Mutating a nanobody against an Actinomycetes response regulator

The target is a response regulator transcription factor from Actinomycetes, possibly a single domain of it: AAAAGNAYLSPAPPRHVADALSATGATTRGEAARRRLNGLTTREREVLALLGEGLSNADAGRRLHMSEATVKTYVSRILTKLDCGNRVQAALLARDAGLQPGGLQPGGR

The starting nanobody, numbered sequentially rather than by an antibody scheme, is: DVQLQASGGGSVQAGGSLRLSCVASQNISDKYNVGWYRQVPGSQRERVALIIDGEPEYAGSVEGRFTISRDNAKNSIYLQMNNLKPEDSAVYYCRAIHDEAYWGQGTQVTVSS

The predicted pose of the binder on its target:
Amino acid sequence: AAAAGNAYLSPAPPRHVADALSATGATTRGEAARRRLNGLTTREREVLALLGEGLSNADAGRRLHMSEATVKTYVSRILTKLDCGNRVQAALLARDAGLQPGGLQPGGR
Amino acid sequence: DVQLQASGGGSVQAGGSLRLSCVASQNISDKYNVGWYRQVPGSQRERVALIIDGEPEYAGSVEGRFTISRDNAKNSIYLQMNNLKPEDSAVYYCRAIHDEAYWGQGTQVTVSS
């Protein structure tokens, strides 16, 4: 099984960390992440989804018809409401929650 | 880098009042969202009161009893806590958020029944 694989195949985490990444943990993490999003407005969720896709403030602004400054204001609100320490933490939470921009699907890749 | 110094905690009987203060090392006026959080040992920090884009928001358990305010001239954030209950006992932390979030050192609040 996967546990028999060579740990040196890539810069993989230690053996203990690999065990902690079970499918059950991922499902529970997603549920917890989605619950944290309940306090966000629709616009805040839209901005957060684009952070999770890796868009810059300028690109997110173009997508949502907002100035870059307005996006920065939403990012500050999002960090505040989600208790995230920085933008990267917010983006990871969006990914854990499965939050996606409306109508967007990952390409087949 | 923003440093925050919280103070004003102490011991008080249920029904009493306390006022917490938090002083920032640099200007945290309109750019920063600010707030107060609290933590009981063994639990996660929970939000108590925030000012987000100038609008106060409160946890349901404290609404009507606590008032958050800020004084930009003094680089200070305040939490007025009235009608205190034993369940309000915790270490209270202030926070300032813009592109990163900064925490103050805690101040202990103890409410006796």

All structures and effects on binding described here come from computation, not from experiment.

The first candidate has serine in place of Asp53, in the nanobody's CDR2, and is predicted to bind better. The aspartate forms a salt bridge with target Arg77, whereas serine offers that arginine a hydrogen bond. Framework Arg47 also gains a hydrogen bond to the backbone of target Thr80. A small polar group may let the surfaces settle together more comfortably. This becomes the current lead.

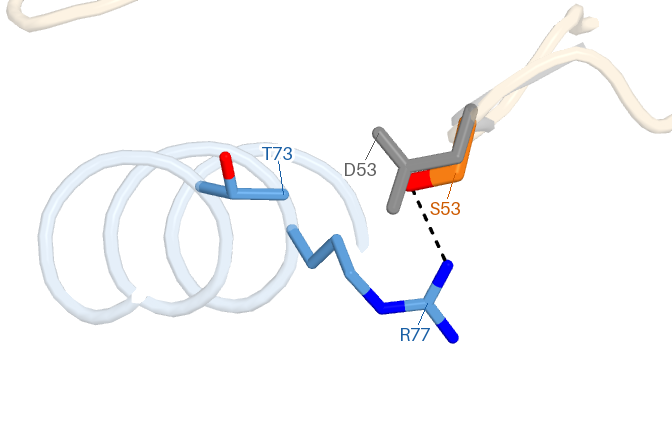
Serine in place of Asp53 near target Thr73 and Arg77, with the old side chain gray, the new one orange and target residues blue. Throughout, dashed lines are the polar contacts of just the one model drawn; the description keeps to bonds found in a majority of the models.

Next, CDR3 takes phenylalanine in place of His98 and glutamine in place of Asp99, for a large predicted gain. Position 98 trades hydrogen bonds with target Ser76 for a ring resting against Ser76 and Lys72. Asp99 only grazes the target, but the longer glutamine hydrogen-bonds to target Asn57 and the Lys72 backbone, and lies against Lys72 and Val75. Either mutation could account for the gain, and both are carried forward.

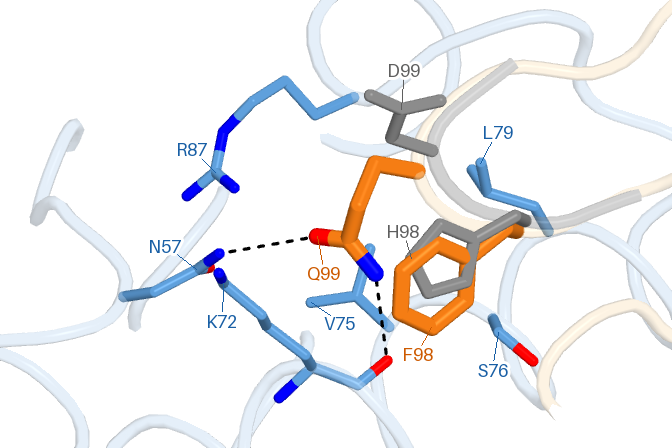
Phenylalanine in place of His98 and glutamine in place of Asp99, with target Asn57, Lys72, Val75 and Ser76.

With tyrosine in place of Ser53, computed binding goes down sharply. The ring meets target Thr73 and Arg77, and the hydrogen bond moves from Arg77 to target Ser76. Meanwhile, the nanobody's Asn33 loses its bond to the Ser76 backbone, and its Ile52 leaves Arg77. The bulky ring seems to make its contacts at its neighbors' expense, so serine stays.

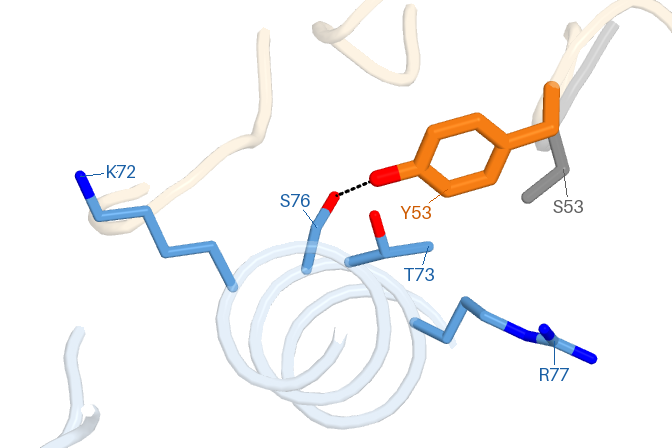
Tyrosine in place of Ser53 near target Thr73, Ser76 and Arg77, with the old binder laid onto the new pose.

Serine in place of Asp30, in CDR1, leaves predicted binding about the same. Neither residue keeps a steady contact with the target, which probably explains the indifference. The current lead is unchanged.

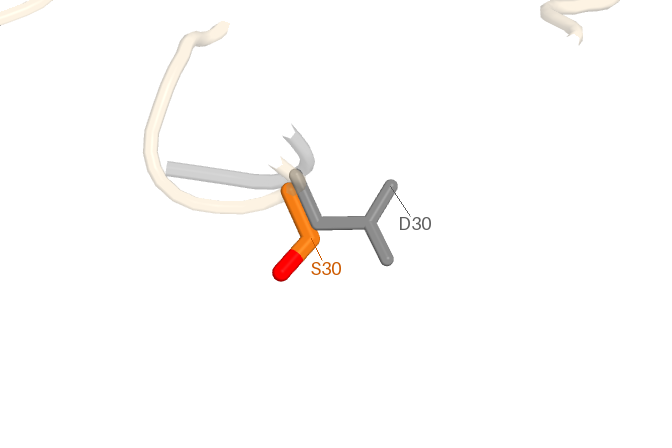
Serine in place of Asp30, with no target residue close enough to be drawn.

Glutamate in place of Ser53 also makes no real difference to computed binding. It restores a salt bridge with target Arg77, but the nanobody's Asn33 loses its bond to the target Ser76 backbone, while Arg47 and Ile52 stop leaning on target Lys81 and Arg77, respectively. These effects may cancel. Negative charge is therefore tolerated here, so charge alone is unlikely to explain the original aspartate's showing. Serine is kept.

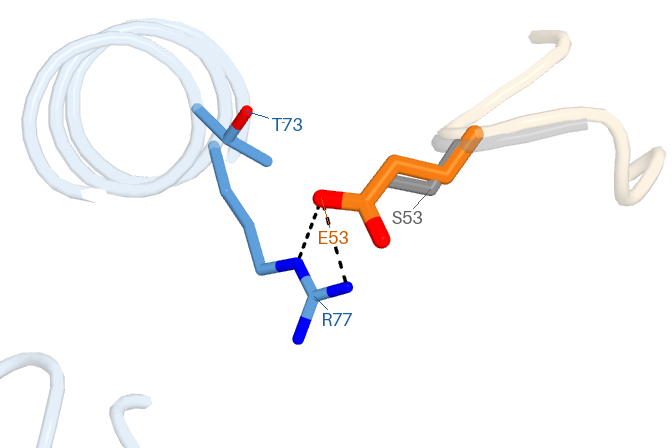
Glutamate in place of Ser53, with target Thr73 and Arg77.

A candidate with arginine in place of Lys31 and threonine in place of Ile52 is a poorer predicted binder. CDR1 position 31 only brushes target Ser76 in either form. Isoleucine covers target Arg77 and Thr80, whereas the smaller, more polar threonine scarcely reaches Thr80. In the framework, Leu50 gains contact with Thr80, but Tyr37 loses its hydrogen bond to target Asp83 and Arg47 lets go of target Lys81. Lost nonpolar surface at 52 is a plausible cause, though it is not tested alone. Neither mutation is kept.

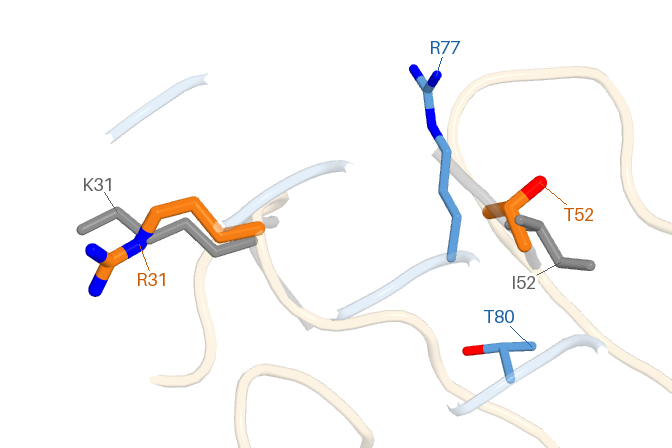
Threonine in place of Ile52 and arginine in place of Lys31, with target Arg77 and Thr80.

The next candidate combines serine in place of Asp30, phenylalanine in place of Ile52, tyrosine in place of Phe98 and arginine in place of Glu100. Computed binding goes up. Ser30 remains away from the target. Phe52 spans target Arg77, Thr80 and now Lys81, suiting the long hydrocarbon stems of arginine and lysine. Tyr98 keeps the ring contacts with target Lys72 and Ser76, and Arg100 rests against target Asn86, which glutamate only skims. The nanobody's Leu50 gains contact with Thr80, while Asn33 gives up the Ser76 backbone and Arg47 gives up Lys81. No single mutation can be credited, and all four enter the current lead.

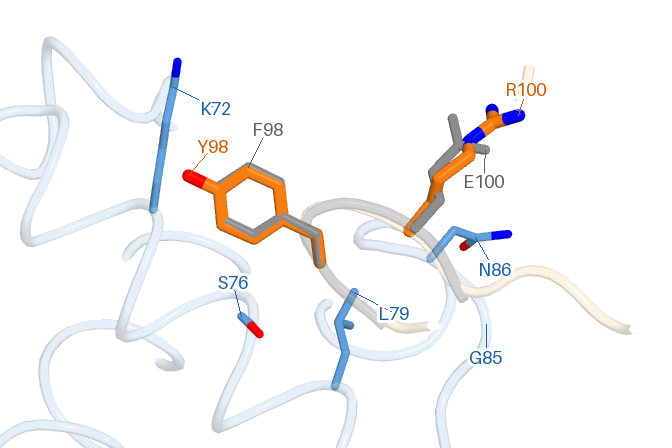
Tyrosine in place of Phe98 and arginine in place of Glu100, with target Lys72, Ser76, Gly85 and Asn86.

Isoleucine in place of Gln99, together with glutamine in place of Ala101, brings a large predicted loss. No reliable binding arrangement emerges, so only the old contacts can guide an explanation. Isoleucine cannot reproduce the glutamine side chain's hydrogen bonding near target Asn57 and Lys72. Ala101 sits against target Gly85, backbone bonded to backbone, where a longer side chain may not fit. The pair is discarded.

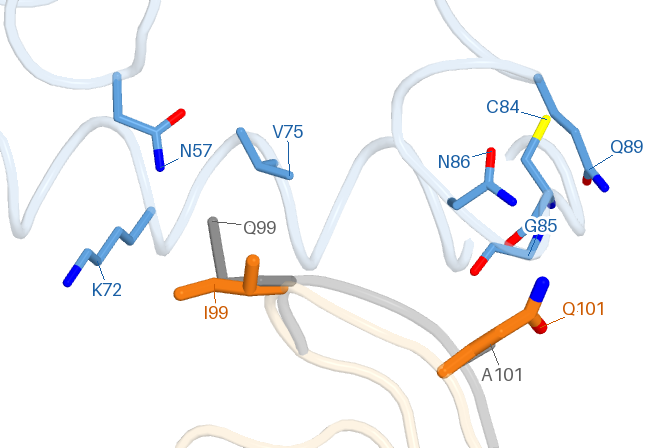
Isoleucine in place of Gln99 and glutamine in place of Ala101, laid onto the earlier pose near target Asn57, Lys72 and Gly85.

Predicted binding holds steady with glutamine in place of Arg100. Both side chains lie against target Asn86, suggesting that this contact needs no positive charge. The current lead retains arginine.

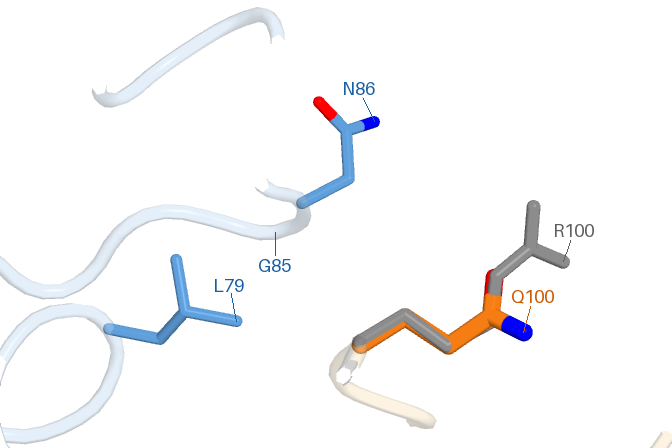
Glutamine in place of Arg100, with target Leu79, Gly85 and Asn86.

Tyrosine in place of Phe52 and leucine in place of Ile97 give a candidate that is predicted to bind much worse. Tyr52 touches the same target residues as phenylalanine. In CDR3, Leu97 keeps target Leu79 but swaps Thr80 for Ser76. Hydrogen bonds around target Ser76 rearrange, and the nanobody's Tyr98 and Leu50 lose contact with Ser76 and Thr80, respectively. Isoleucine's branching may matter for the fit, although the added hydroxyl at 52 could also be responsible. Both are dropped.

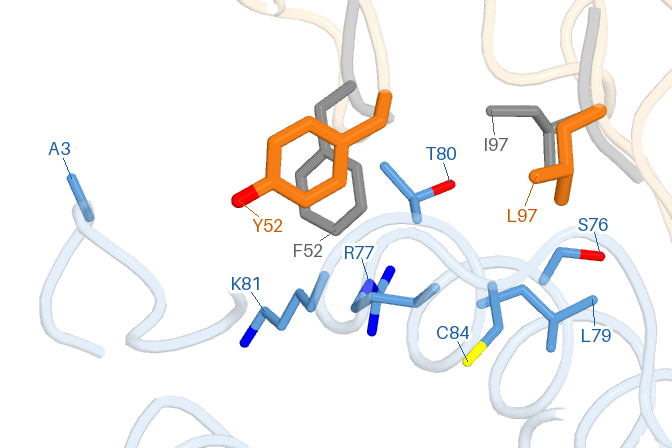
Tyrosine in place of Phe52 and leucine in place of Ile97 near target Ser76, Arg77, Leu79, Thr80 and Lys81, with the old binder laid onto the new pose.

Another candidate carries valine in place of Leu50, tyrosine in place of Ile97, serine in place of Tyr98 and tyrosine in place of Gln99. Computed binding falls steeply, and the nanobody docks differently. The shortened residues at 50 and 98 lose steady contact with the target. Tyr97 keeps target Leu79 and bonds to the Cys84 backbone, but leaves Thr80. Tyr99 has none of glutamine's hydrogen bonds and only grazes target Gly85. Too many supports seem to go at once, and the current lead stands.

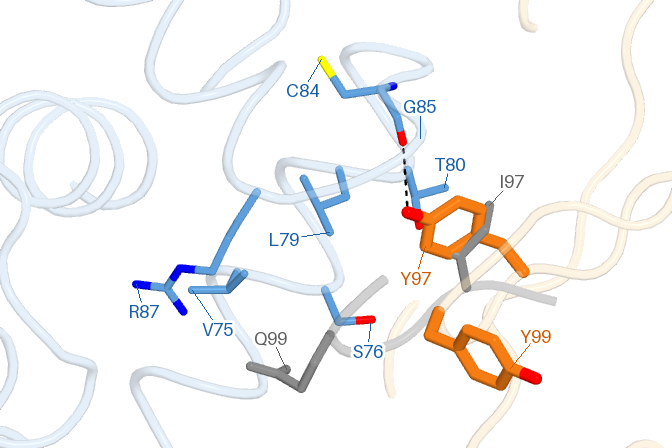
Tyrosine in place of both Ile97 and Gln99, with target Val75, Leu79, Thr80, Cys84 and Gly85.

Phenylalanine in place of both Ile97 and Ala101 makes a far poorer predicted binder. Phe97 keeps target Leu79 but not Thr80. Phe101 meets target Thr80, Asp83 and Cys84, abandoning the backbone bond with Gly85. The nanobody shifts, and despite some new hydrogen bonds, its Tyr37, Arg47 and Ser53 lose those to target Asp83, Thr80 and Arg77, respectively. Its Glu57 also approaches the like-charged target Glu44. The rings are probably too large for these sites, and neither is adopted.

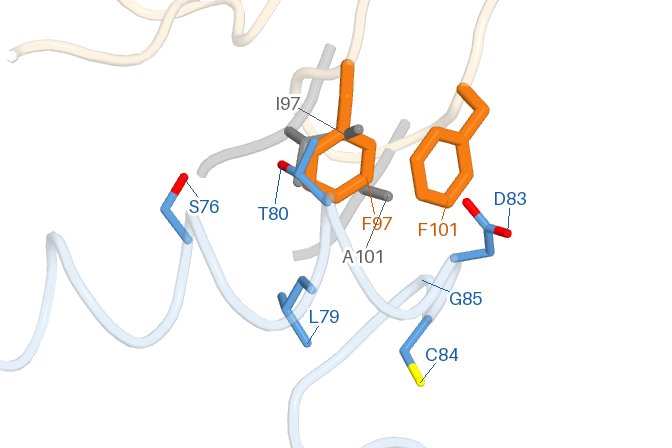
Phenylalanine in place of both Ile97 and Ala101, with target Leu79, Thr80, Asp83, Cys84 and Gly85.

A large predicted loss follows from serine in place of Phe52, phenylalanine in place of Ser53, glutamine in place of Arg95 and isoleucine in place of Tyr98. The complex cannot be modelled with confidence. The mutations remove the contacting rings at 52 and 98, the hydroxyl that bonds to target Arg77, and the CDR3 charge that pairs with target Asp83. Any of these could matter, and none is kept.

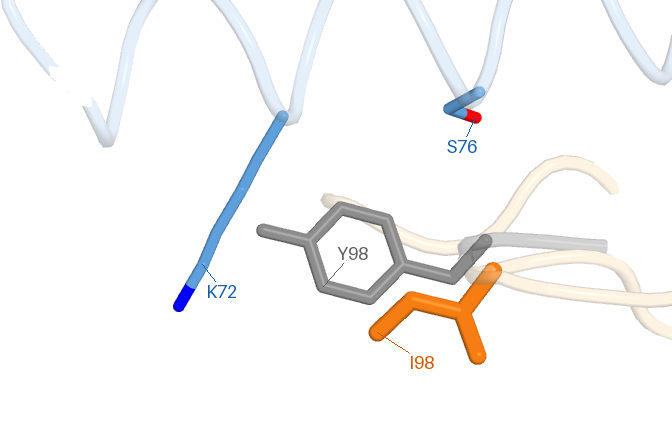
Isoleucine in place of Tyr98, laid onto the earlier pose near target Lys72 and Ser76.

With isoleucine in place of Arg95, leucine in place of Ile97, isoleucine in place of Tyr98 and lysine in place of Arg100, the nanobody is predicted to bind far worse. Its placement is again uncertain. Isoleucine cannot form a salt bridge with target Asp83, and the side chains facing target Leu79, Thr80 and Lys72 change shape. These seem likelier causes than the mutation at 100, where glutamine is tolerated. The current lead remains.

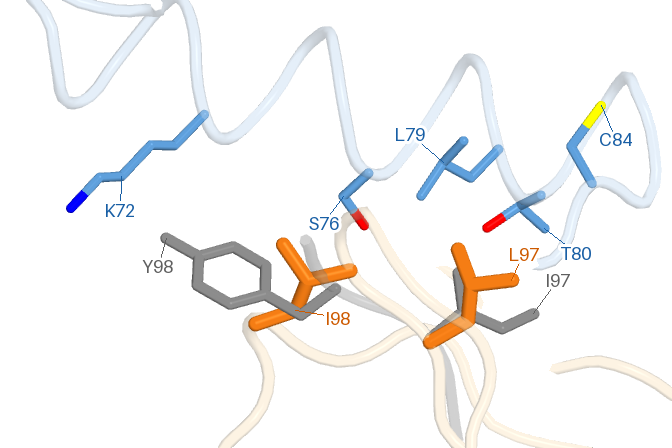
Leucine in place of Ile97 and isoleucine in place of Tyr98, laid onto the earlier pose near target Lys72, Ser76, Leu79 and Thr80.

Serine in place of Lys31, threonine in place of Ile97, tryptophan in place of Tyr98 and asparagine in place of Gln99 send computed binding sharply down, with no dependable model of the complex. Lys31 has little contact to lose. Threonine offers target Leu79 less nonpolar surface, tryptophan needs more room, and the shorter asparagine may not reach target Asn57. These explanations are tentative, and the candidate is set aside.

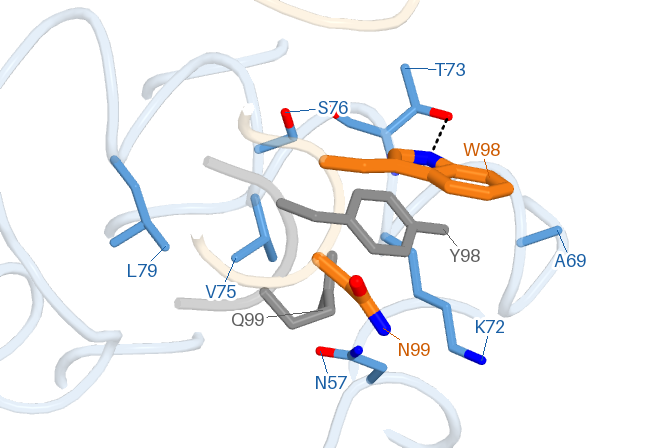
Tryptophan in place of Tyr98 and asparagine in place of Gln99, with target Asn57, Lys72, Val75 and Ser76.

The next candidate has lysine in place of Asn33, histidine in place of Ser53, isoleucine in place of Arg95 and aspartate in place of Ala101. It is a much poorer predicted binder and finds no convincing position on the target. In the current lead, CDR1's Asn33 hydrogen-bonds to target Ser76 and Thr80, a fit that lysine may be too long to copy. The Arg95 salt bridge is also removed, and the closely fitted sites at 53 and 101 receive larger residues. None of this is carried forward.

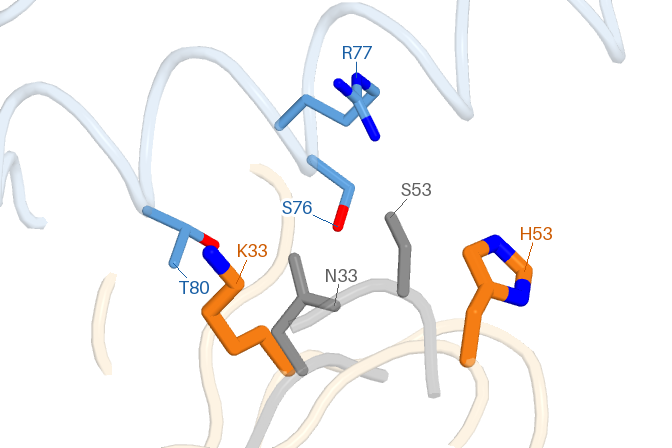
Lysine in place of Asn33 and histidine in place of Ser53, laid onto the earlier pose near target Ser76, Arg77 and Thr80.

Lysine in place of Leu50 with alanine in place of Ser53 gives a large predicted loss, and the docking is unresolved. Lysine puts a charge where leucine rests against target Thr80, and alanine lacks the hydroxyl that bonds to target Arg77. Their effects cannot be separated, and both are rejected.

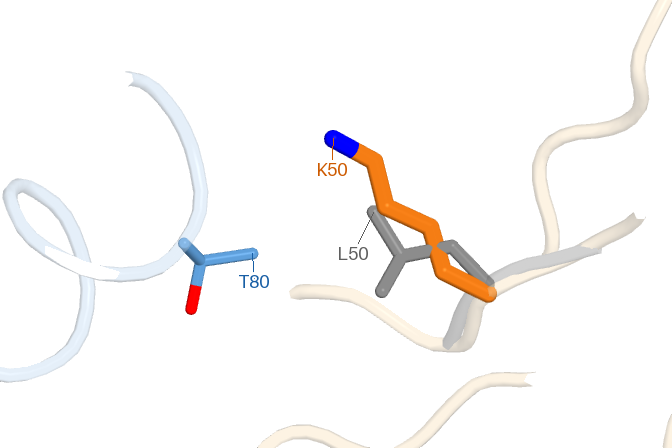
Lysine in place of Leu50, laid onto the earlier pose near target Thr80.

The best design overall is thus the current lead, with Ser30, Phe52, Ser53, Tyr98, Gln99 and Arg100. It is predicted to bind far better than the starting nanobody, through a confidently modelled interface.

Its sequence is: DVQLQASGGGSVQAGGSLRLSCVASQNISSKYNVGWYRQVPGSQRERVALIFSGEPEYAGSVEGRFTISRDNAKNSIYLQMNNLKPEDSAVYYCRAIYQRAYWGQGTQVTVSS

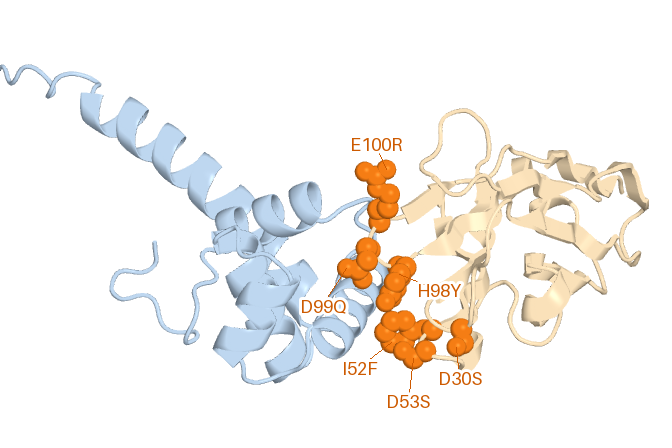
The final complex, with the target pale blue, the nanobody pale orange and the side chains that differ from the start as orange spheres.

The predictions favor a binder that follows the target helix from Lys72 to Lys81 and grips the loop after it. Along the helix, they favor an aromatic ring at nanobody position 98 against target Lys72 and Ser76, beside Gln99 bonding to target Asn57 and the Lys72 backbone. Nonpolar Leu50, Phe52 and Ile97 gather around target Thr80, while Asn33 bonds to it and to Ser76. Position 53 suits serine or glutamate facing target Arg77. At the loop, the nanobody's Tyr37, Arg47 and Arg95 hold target Asp83, and small Ala101 lies close to target Gly85. Position 30 appears flexible, and 100 accepts arginine or glutamine.

The predictions argue against tyrosine at 53. They also disfavor replacing Ile97, Gln99 or Arg95, enlarging Ala101, and shrinking the side chains at 50, 52 or 98, although those warnings rest on candidates with several mutations at once.